# An antibody Fv against a sigma-70 region 4 domain

The target is a bacterial protein containing an RNA polymerase sigma-70 region 4 domain. The binding site is mostly helical and mixes charged and hydrophobic side chains.

Target sequence: MAKKWSEEDMGFLRNNFLYRSNGELAKHFGVTRKSIETKLRRMGLKRGDKLPRNRVETRKRLSAAQEQRLRKQAIKLLEAGLKSISIGKKKEAKWQLARVIREYPDIVDIASVAREYMQRLKTE

Starting binder: VH: QVQLVQSGGGVVQPGRSLKLSCLASGYTDTNDFENWVKQRPGRGLEWIGRIEDEEGETHYNQDFKDRFTISRDKSKNTLYLQMNSLRPEDTAVYYCARSSFLKGADWGQGTLVTVSS VL: DIQMTQSPSTLSASVGDRVTITCKASENVYVLVSWYQQKPGKAPKLLIYGSKILFTGVPSRFSGSGSGTDFTLTISSLQPDDFATYYCGQKSLDSLTFGQGTKVEVK

Modelled complex:
Amino acid sequence: MAKKWSEEDMGFLRNNFLYRSNGELAKHFGVTRKSIETKLRRMGLKRGDKLPRNRVETRKRLSAAQEQRLRKQAIKLLEAGLKSISIGKKKEAKWQLARVIREYPDIVDIASVAREYMQRLKTE
Amino acid sequence: QVQLVQSGGGVVQPGRSLKLSCLASGYTDTNDFENWVKQRPGRGLEWIGRIEDEEGETHYNQDFKDRFTISRDKSKNTLYLQMNSLRPEDTAVYYCARSSFLKGADWGQGTLVTVSS
Amino acid sequence: DIQMTQSPSTLSASVGDRVTITCKASENVYVLVSWYQQKPGKAPKLLIYGSKILFTGVPSRFSGSGSGTDFTLTISSLQPDDFATYYCGQKSLDSLTFGQGTKVEVK
């Protein structure tokens, strides 16, 4: 309740909530993880794409535009994971890479990169 | 969108130092790297190094590591390139650029540095 | 260090031609490749990132393909505005490497 959320803060949340964990967002604003959870909920921001990617028939019906949209999302999340690795944020990296693998399996080339780097993090 | 406005270039004698500036406006994205890129006249692009936006970790091309230093003043939203012991081959246009691992969409206008005796 | 080798170095073409520029990485870079256009006196402009994704505002005649080590930029029908120098770029965890450039000039 102590944080006053500006339009700039809400813009940052809208642009980053899919690609940064609640822990990372909390650190960014100097608030608790619970504050971030509450704010995202009140803004109606939810994680996870709704496409039914576990069905072969549905996957075959993805338009070129839908594939490009999913590919763009998957790449941005992968980039966040790779950045997290490069700055030593192993926990954030694992969270981001796991989401790529789980949520974008149909973007095979991107998901395979995420699996590669997830494996490297496990052997550390 | 972010705009990157560069300053600090000019003509200097060999052996001298120069500090380039790159002012960012628009927004702050803690997922970004801020880079310096060199382009000698009639030549290709050469990466100098980068600084990570949030934690400030730096990485350099080994060819520049001993003479060039990248820094950032978050309060001024300004990226710097400190160039020491300048040589004639450092004569180039220098660009600042913001990037992620896959996308480097925002470039400054370039700053000409001329090193002549 | 990862090296990016572009070919050709120079390419003469006419308006309407299909233009293909290739970039080969010295090791597997997955899809972590971008393509840039640069005109004299101007900063580079991003065309394509993630090997295949058109950047906002880039005409659809530009396309990218490839993964692993071999990457291609294609201009399906060259326009007068497309005479420029093109660079591929690859990002790793601790470095960025550009190809040496391909100048596309009037035949």
């Amino acid at each position: 309740m102590a944080k006053k959320w500006s339009e700039e803060d809400m813009g940052f949340l809208r642009n980053n909530f899919l690609y940064r964990s609640n822990g990372e967002l909390a650190k960014h604003f100097g608030v608790t993880r619970k504050s971030i959870e509450t704010k995202l909920r009140r803004m109606g921001l939810k994680r996870g794409d709704k496409l039914p990617r576990n069905r072969v028939e549905t996957r075959k019906r993805l338009s070129a535009a839908q594939e490009q949209r999913l590919r763009k999302q998957a790449i941005k999340l992968l980039e966040a994971g790779l950045k997290s690795i490069s700055i030593g944020k192993k926990k954030e990296a694992k969270w981001q890479l796991a989401r790529v693998i789980r949520e974008y399996p149909d973007i095979v080339d991107i998901a395979s990169v995420a699996r590669e780097y997830m494996q490297r993090l496990k052997t550390e | 969108q972010v705009q990157l406005v560069q300053s600090g270039g000019g003509v200097v004698q060999p052996g001298r130092s120069l500090k380039l500036s790159c002012l960012a406006s628009g927004y702050t994205d803690t997922n970004d790297f801020e880079n310096w890129v060199k382009q000698r006249p009639g030549r290709g692009l050469e990466w100098i190094g980068r600084i990570e936006d949030e934690e400030g970790e730096t990485h350099y091309n080994q060819d520049f590591k001993d003479r060039f230093t990248i820094s950032r003043d978050k309060s001024k939203n300004t990226l710097y390139l400190q160039m020491n012991s300048l040589r004639p081959e450092d004569t180039a246009v220098y660009y600042c650029a913001r990037s992620s691992f896959l996308k480097g969409a925002d470039w400054g206008q370039g700053t000409l540095v001329t090193v002549s005796s | 260090d990862i090296q990016m080798t572009q070919s050709p170095s120079t390419l003469s073409a006419s308006v309407g031609d299909r233009v293909t520029i290739t970039c080969k990485a010295s090791e597997n870079v997955y899809v972590l490749v971008s393509w840039y256009q640069q005109k004299p006196g101007k900063a580079p402009k991003l065309l394509i990132y993630g090997s295949k994704i058109l950047f906002t505002g880039v005409p659809s005649r530009f396309s990218g393909s490839g993964s692993g080590t071999d990457f291609t930029l294609t201009i399906s029908s060259l326009q007068p505005d497309d005479f420029a120098t093109y660079y591929c770029g690859q990002k790793s965890l601790d470095s960025l490497t550009f190809g040496q450039g391909t100048k596309v000039e009037v035949k």

All structures and binding outcomes here are computed, not measured. Binder residues are labelled VH or VL and numbered sequentially along each chain; unlabelled residues are the target's. The baseline is the best design so far, initially the starting binder.

## Around Glu79 and Lys83

Q: Briefly, how do tyrosine in place of VH Ser100 and lysine in place of VH Leu102 change binding?

A: They erode predicted binding. Both original CDR-H3 residues hydrogen-bond to Glu79, and VH Leu102 also rests against Ile75. The variant has no reliable pose, but a bulky ring or a charge may disrupt this fit.

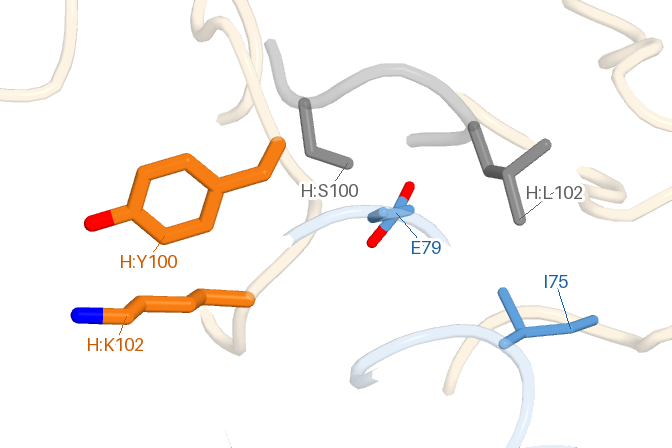
VH Tyr100 and VH Lys102 overlaid on the baseline pose near Ile75 and Glu79, with old side chains gray, new ones orange and target residues blue. Here and below, any dashes link polar atoms that lie close in one sampled model; only those that persist from model to model count as bonds in the text.

Q: With asparagine in place of VH Asp32 and arginine in place of VL Leu32, is binding increased, decreased or unchanged?

A: Decreased, the prediction says. The originals only graze Lys83 and Leu82, respectively. No dependable pose emerges; a charge beside hydrophobic Leu82 is one plausible cost.

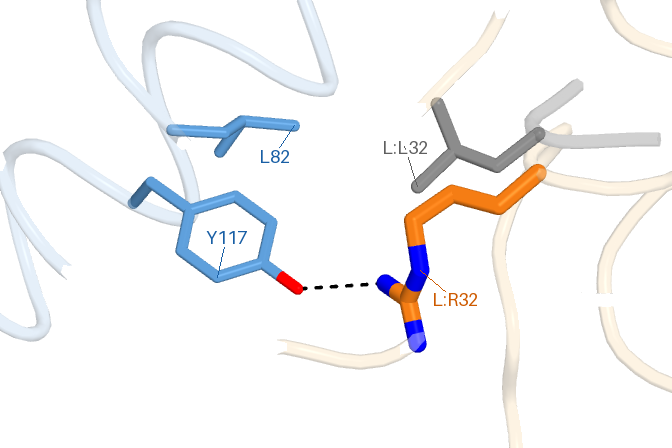
Arginine in place of VL Leu32, with Leu82 and Tyr117.

Q: With tyrosine in place of both VH Phe33 and VH Leu102, would one anticipate predicted binding to fall below the baseline's?

A: Yes, weaker binding is predicted. VH Phe33 lies against Lys83, and VH Leu102 against Ile75 and Glu79. The added hydroxyls or bulk may fit poorly, though the variant's placement is uncertain.

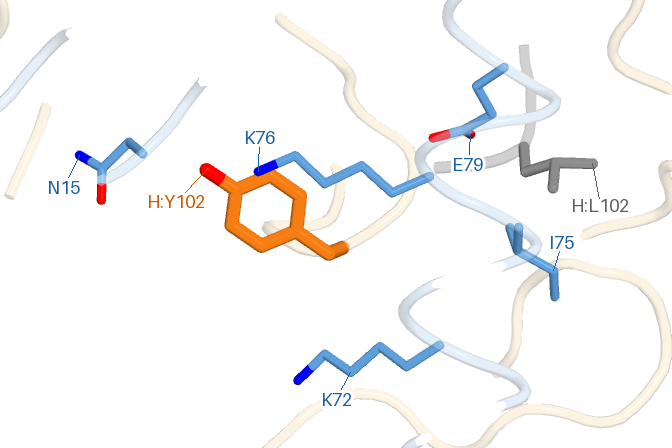
VH Tyr102 overlaid on the baseline pose near Lys72, Ile75, Lys76 and Glu79.

## Light-chain loops and their heavy-chain neighbours

Q: Could you help me understand how phenylalanine in place of VL Val31 and glycine in place of VL Lys91 affect recognition?

A: Predicted recognition suffers. VL Val31 touches Asp109, while VL Lys91 has no lasting target contact. Glycine might loosen CDR-L3, but without a trustworthy pose neither substitution can be singled out.

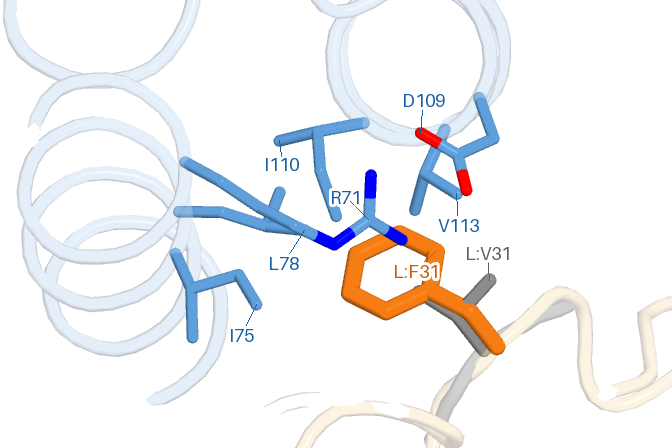
VL Phe31 overlaid on the baseline pose near Ile75, Leu78, Asp109, Ile110 and Val113.

Q: Is serine in place of both VH Phe101 and VL Gly50 an upgrade?

A: No, a predicted downgrade. VH Phe101 spans Glu79, Leu82 and Lys83, whereas VL Gly50 just brushes Ile75. The pose is unresolved, but serine probably cannot replace the ring's broad surface.

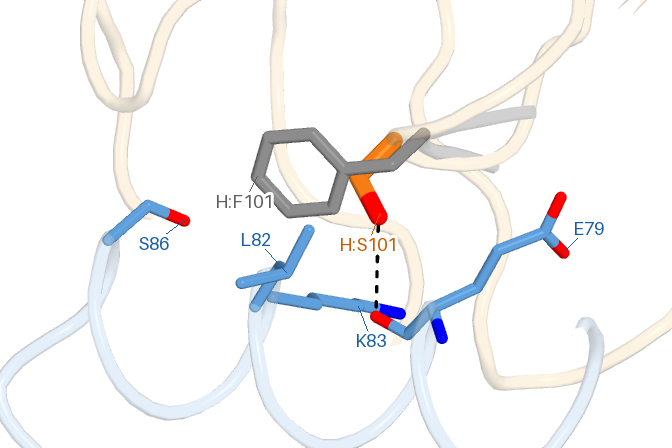
Serine in place of VH Phe101, with Glu79, Leu82, Lys83 and Ser86.

Q: Suppose the binder has tyrosine in place of VH Glu54 and tryptophan in place of VL Tyr49. What happens to binding?

A: It is expected to weaken. VH Glu54 skims Lys89, and framework residue VL Tyr49 skims Lys72 and Ile75. No reliable pose results, and these marginal contacts do not explain the loss.

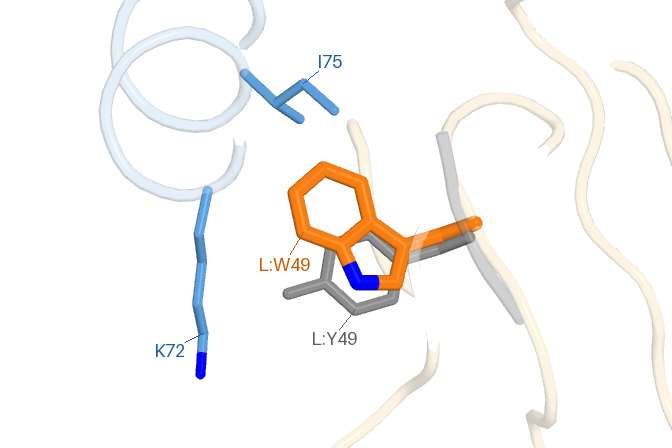
VL Trp49 overlaid on the baseline pose near Lys72 and Ile75.

Q: How do valine in place of VL Ile53 and methionine in place of VL Leu93 change binding?

A: They leave predicted binding about as is. VL Val53 keeps Arg71 and trades Ile75 for Lys72, while VL Tyr49 picks up Ile75. VL Met93 keeps Ile85 and Tyr117 but trades Leu82 for Ser86. These hydrophobic swaps seem to balance, and the baseline stays.

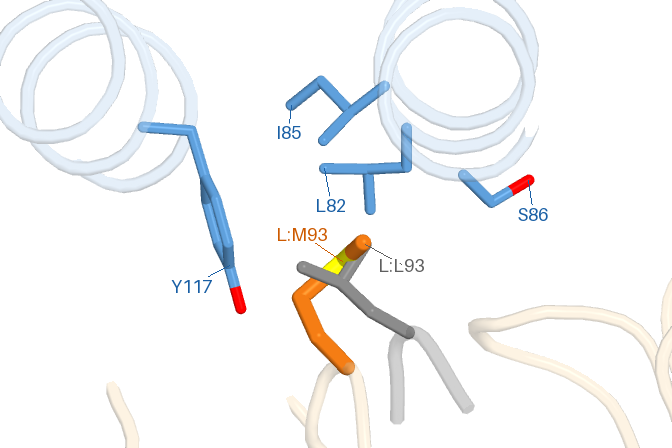
Methionine in place of VL Leu93, with Leu82, Ile85, Ser86 and Tyr117.

Q: With serine in place of VH Asp29 and isoleucine in place of VL Gly50, is binding increased, decreased or unchanged?

A: Essentially unchanged in the prediction. VH position 29 makes no lasting contact either way. VL Ile50 nestles against Ile75 and Ile110, but backbone hydrogen bonds from VH Asn31 to Lys83 and VH Leu102 to Glu79 disappear, as does VL Ile53's contact with Arg71. The losses may cancel the gain; the baseline stays.

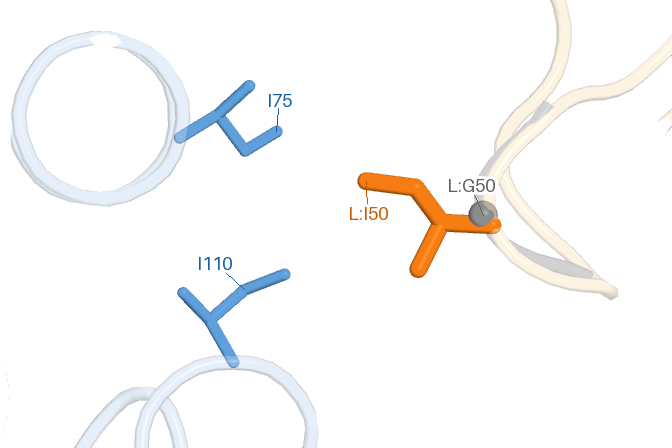
Isoleucine in place of VL Gly50 near Ile75 and Ile110, with the old binder overlaid on the new pose.

## CDR-L1 and the surrounding loops

Q: With valine in place of VH Ser100 and tyrosine in place of VL Val31, would one anticipate lower predicted affinity?

A: Yes, that is the prediction. Valine lacks the hydroxyl VH Ser100 offers Glu79, and tyrosine puts a large, polar-tipped ring beside Asp109. Either could matter, as the pose is uncertain.

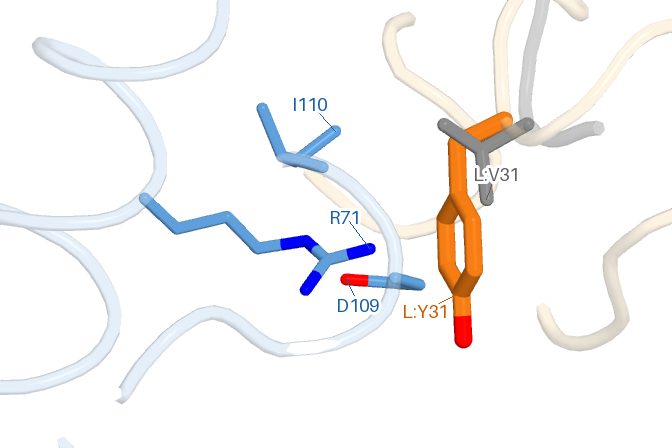
VL Tyr31 overlaid on the baseline pose near Arg71, Asp109 and Ile110.

Q: I wonder how valine in place of VL Tyr30 and arginine in place of VL Leu32 affect recognition?

A: Recognition is modelled to suffer. VL Tyr30 covers Val113 and hydrogen-bonds to Glu116, a bond valine cannot make. As in the earlier design with VL Arg32, no convincing pose emerges.

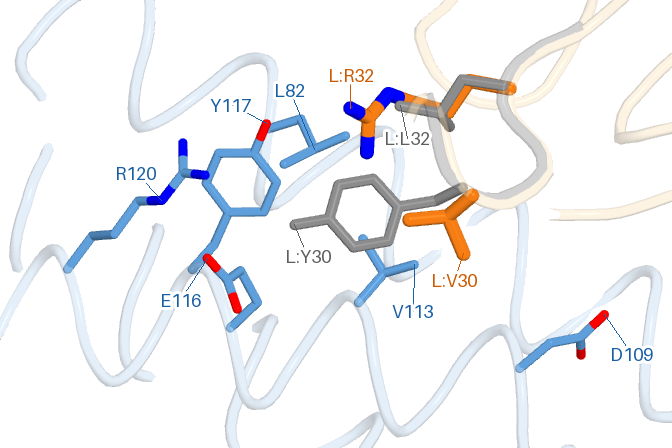
VL Val30 and VL Arg32 overlaid on the baseline pose near Leu82, Val113, Glu116 and Tyr117.

Q: Is proline in place of VH Asn31, with aspartate in place of VL Gly50, an upgrade?

A: No, a computed downgrade, with no settled pose. Proline may distort the backbone that hydrogen-bonds to Lys83. Isoleucine was tolerated at VL position 50 while both designs with polar replacements fare worse, hinting that polarity suits neighbouring Ile75 poorly.

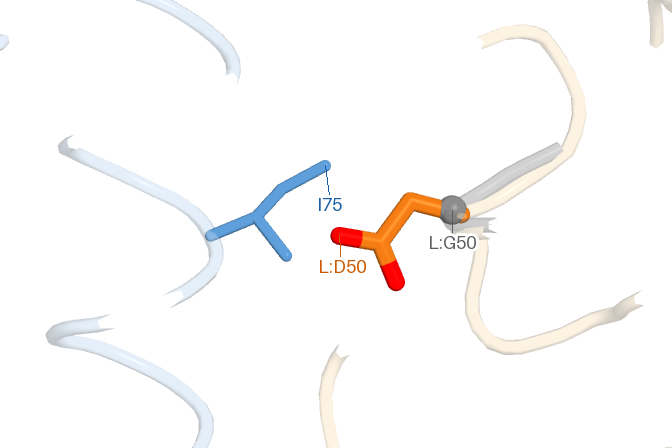
VL Asp50 overlaid on the baseline pose near Ile75.

Q: Suppose the binder has valine in place of VH Glu57 and phenylalanine in place of VL Val31. What happens to binding?

A: It is predicted to improve greatly. Where VL Val31 met only Asp109, the ring also reaches hydrophobic Ile75, Leu78, Ile110 and Val113. VH Val57 sits against Ile87, which glutamate only grazed. VH His59 gains a hydrogen bond to the Ser86 backbone and VL Tyr30 one to Arg120, though VL Lys52 loses its salt bridge to Asp109.

VL Phe31 fared worse alongside VL Gly91, so that glycine may have been harmful, or VH Val57 may be needed. Both substitutions enter the baseline.

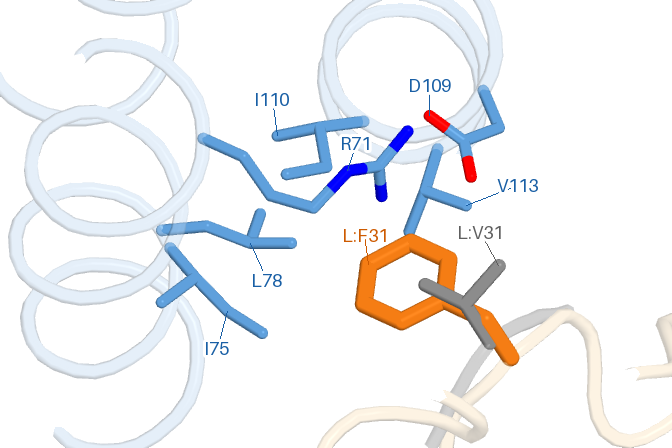
Phenylalanine in place of VL Val31, with Ile75, Leu78, Asp109, Ile110 and Val113.

## From Arg71 to Tyr117

Q: Briefly, how do glutamine in place of VH Phe33 and glutamate in place of VL Ile53 change binding?

A: They erode predicted binding. VL Glu53 gains a salt bridge to Arg71 and a hydrogen bond to Gln68, but VH Gln33 gives up Lys83 and only brushes Ser86. VL Phe31 also loses Ile75, and VH Phe101 its packing against Glu79. Lost packing apparently outweighs the new polar bonds.

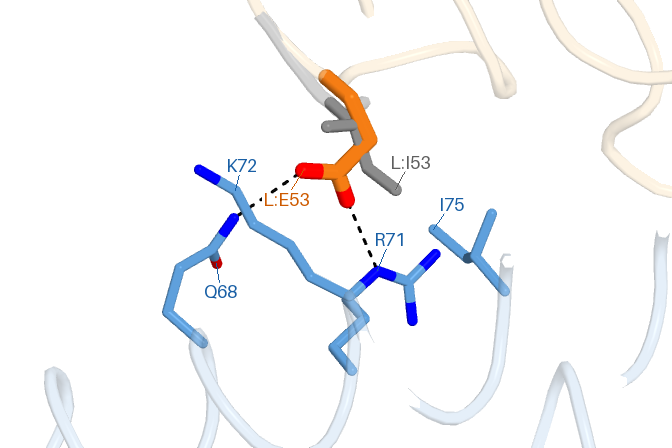
Glutamate in place of VL Ile53, with Gln68, Arg71, Lys72 and Ile75.

Q: With threonine in place of VH Ser100 and phenylalanine in place of VL Leu32, is binding increased, decreased or unchanged?

A: Increased, by prediction. Threonine preserves the hydrogen bond to Glu79. VL Phe32 keeps Leu82 and adds Val113 and Tyr117, although VH Phe101 loses Lys83. Wider hydrophobic coverage is a plausible reason, but neither substitution is tested alone. Both join the baseline.

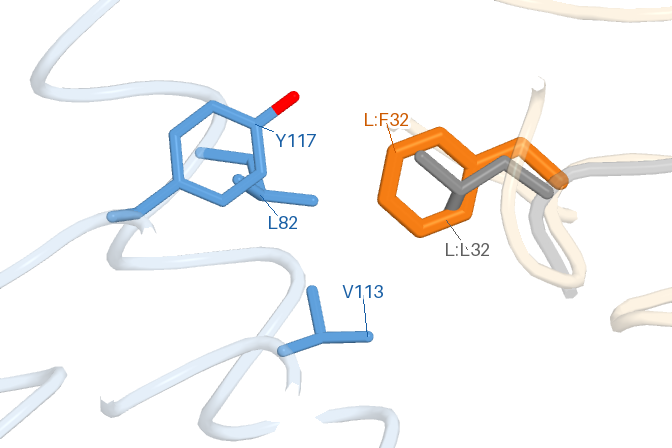
Phenylalanine in place of VL Leu32, with Leu82, Val113 and Tyr117.

Q: With aspartate in place of VH Glu55 and valine in place of VL Tyr30, would one anticipate predicted binding to fall below the baseline's?

A: Yes, much weaker binding is predicted. The shorter VH Asp55 keeps the salt bridge to Lys89 but loses packing there. VL Val30 forfeits hydrogen bonds to Glu116 and Arg120 and most of tyrosine's packing. Neighbouring VL Phe31 loses Leu78 and Ile110, suggesting that the tyrosine helps seat the loop.

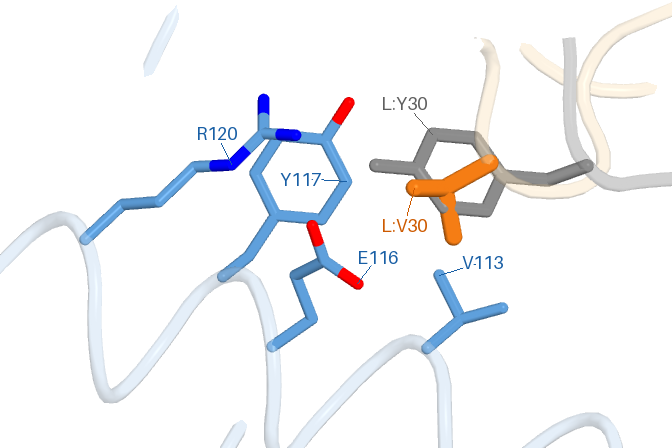
Valine in place of VL Tyr30, with Val113, Glu116, Tyr117 and Arg120.

Q: Could you help me understand how tyrosine in place of VL Phe31 and asparagine in place of VL Ile53 affect recognition?

A: Predicted recognition suffers badly. VL Tyr31 keeps Ile110 and Val113 but loses Ile75 and Leu78. VL Asn53 leaves Arg71 and scarcely reaches Ile75. Both bring polar groups to a hydrophobic patch, which probably resists them.

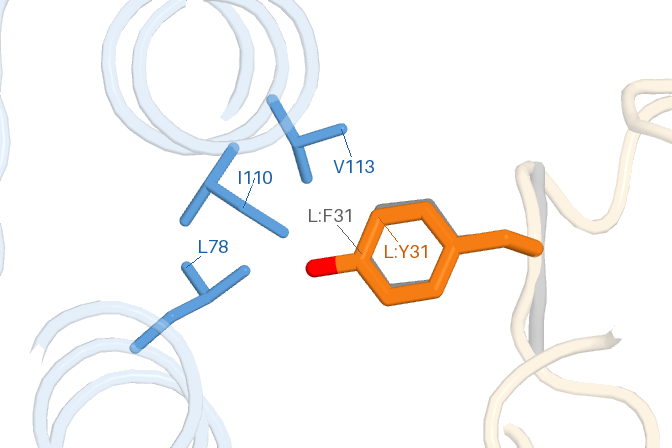
Tyrosine in place of VL Phe31 near Leu78, Ile110 and Val113, with the old binder overlaid on the new pose.

## The whole interface

The best design carries VH Val57, VH Thr100, VL Phe31 and VL Phe32. It is predicted to bind far better than the starting binder, with moderate confidence in its modelled interface.

Final sequence: VH: QVQLVQSGGGVVQPGRSLKLSCLASGYTDTNDFENWVKQRPGRGLEWIGRIEDEEGVTHYNQDFKDRFTISRDKSKNTLYLQMNSLRPEDTAVYYCARSTFLKGADWGQGTLVTVSS VL: DIQMTQSPSTLSASVGDRVTITCKASENVYFFVSWYQQKPGKAPKLLIYGSKILFTGVPSRFSGSGSGTDFTLTISSLQPDDFATYYCGQKSLDSLTFGQGTKVEVK

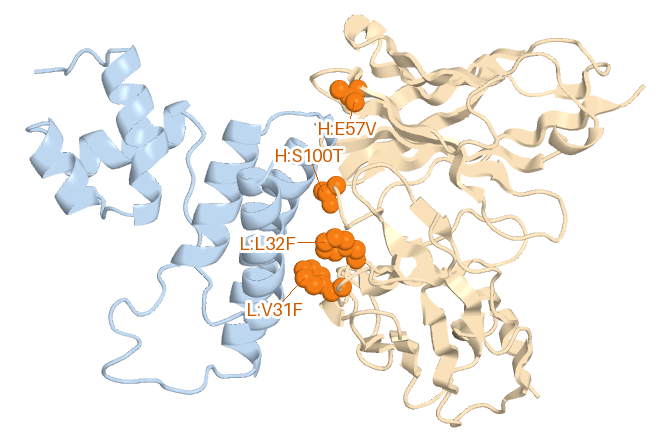
The final complex, with the target pale blue, the binder pale orange and side chains that differ from the start as orange spheres.

The predictions favor an aromatic CDR-L1: phenylalanines at VL 31 and 32 over the hydrophobic surface from Ile75 to Tyr117, and tyrosine at VL 30 to bond with Glu116 and Arg120. Aliphatic side chains suit VL 53 beside Ile75, VL 93 beside Ile85, and VH 57 beside Ile87.

Around Glu79, they favor a small hydroxyl at VH 100, with VH Phe101 and VH Leu102 retained. VH Phe33 and VH Glu52 meet Lys83, and VH Glu55 pairs with Lys89.

Although every substitution is judged in a pair, the predictions argue against shrinking the contacting aromatics, putting polar or charged groups at VL 31, 32, 50 or 53, and trading hydrophobic packing for a salt bridge.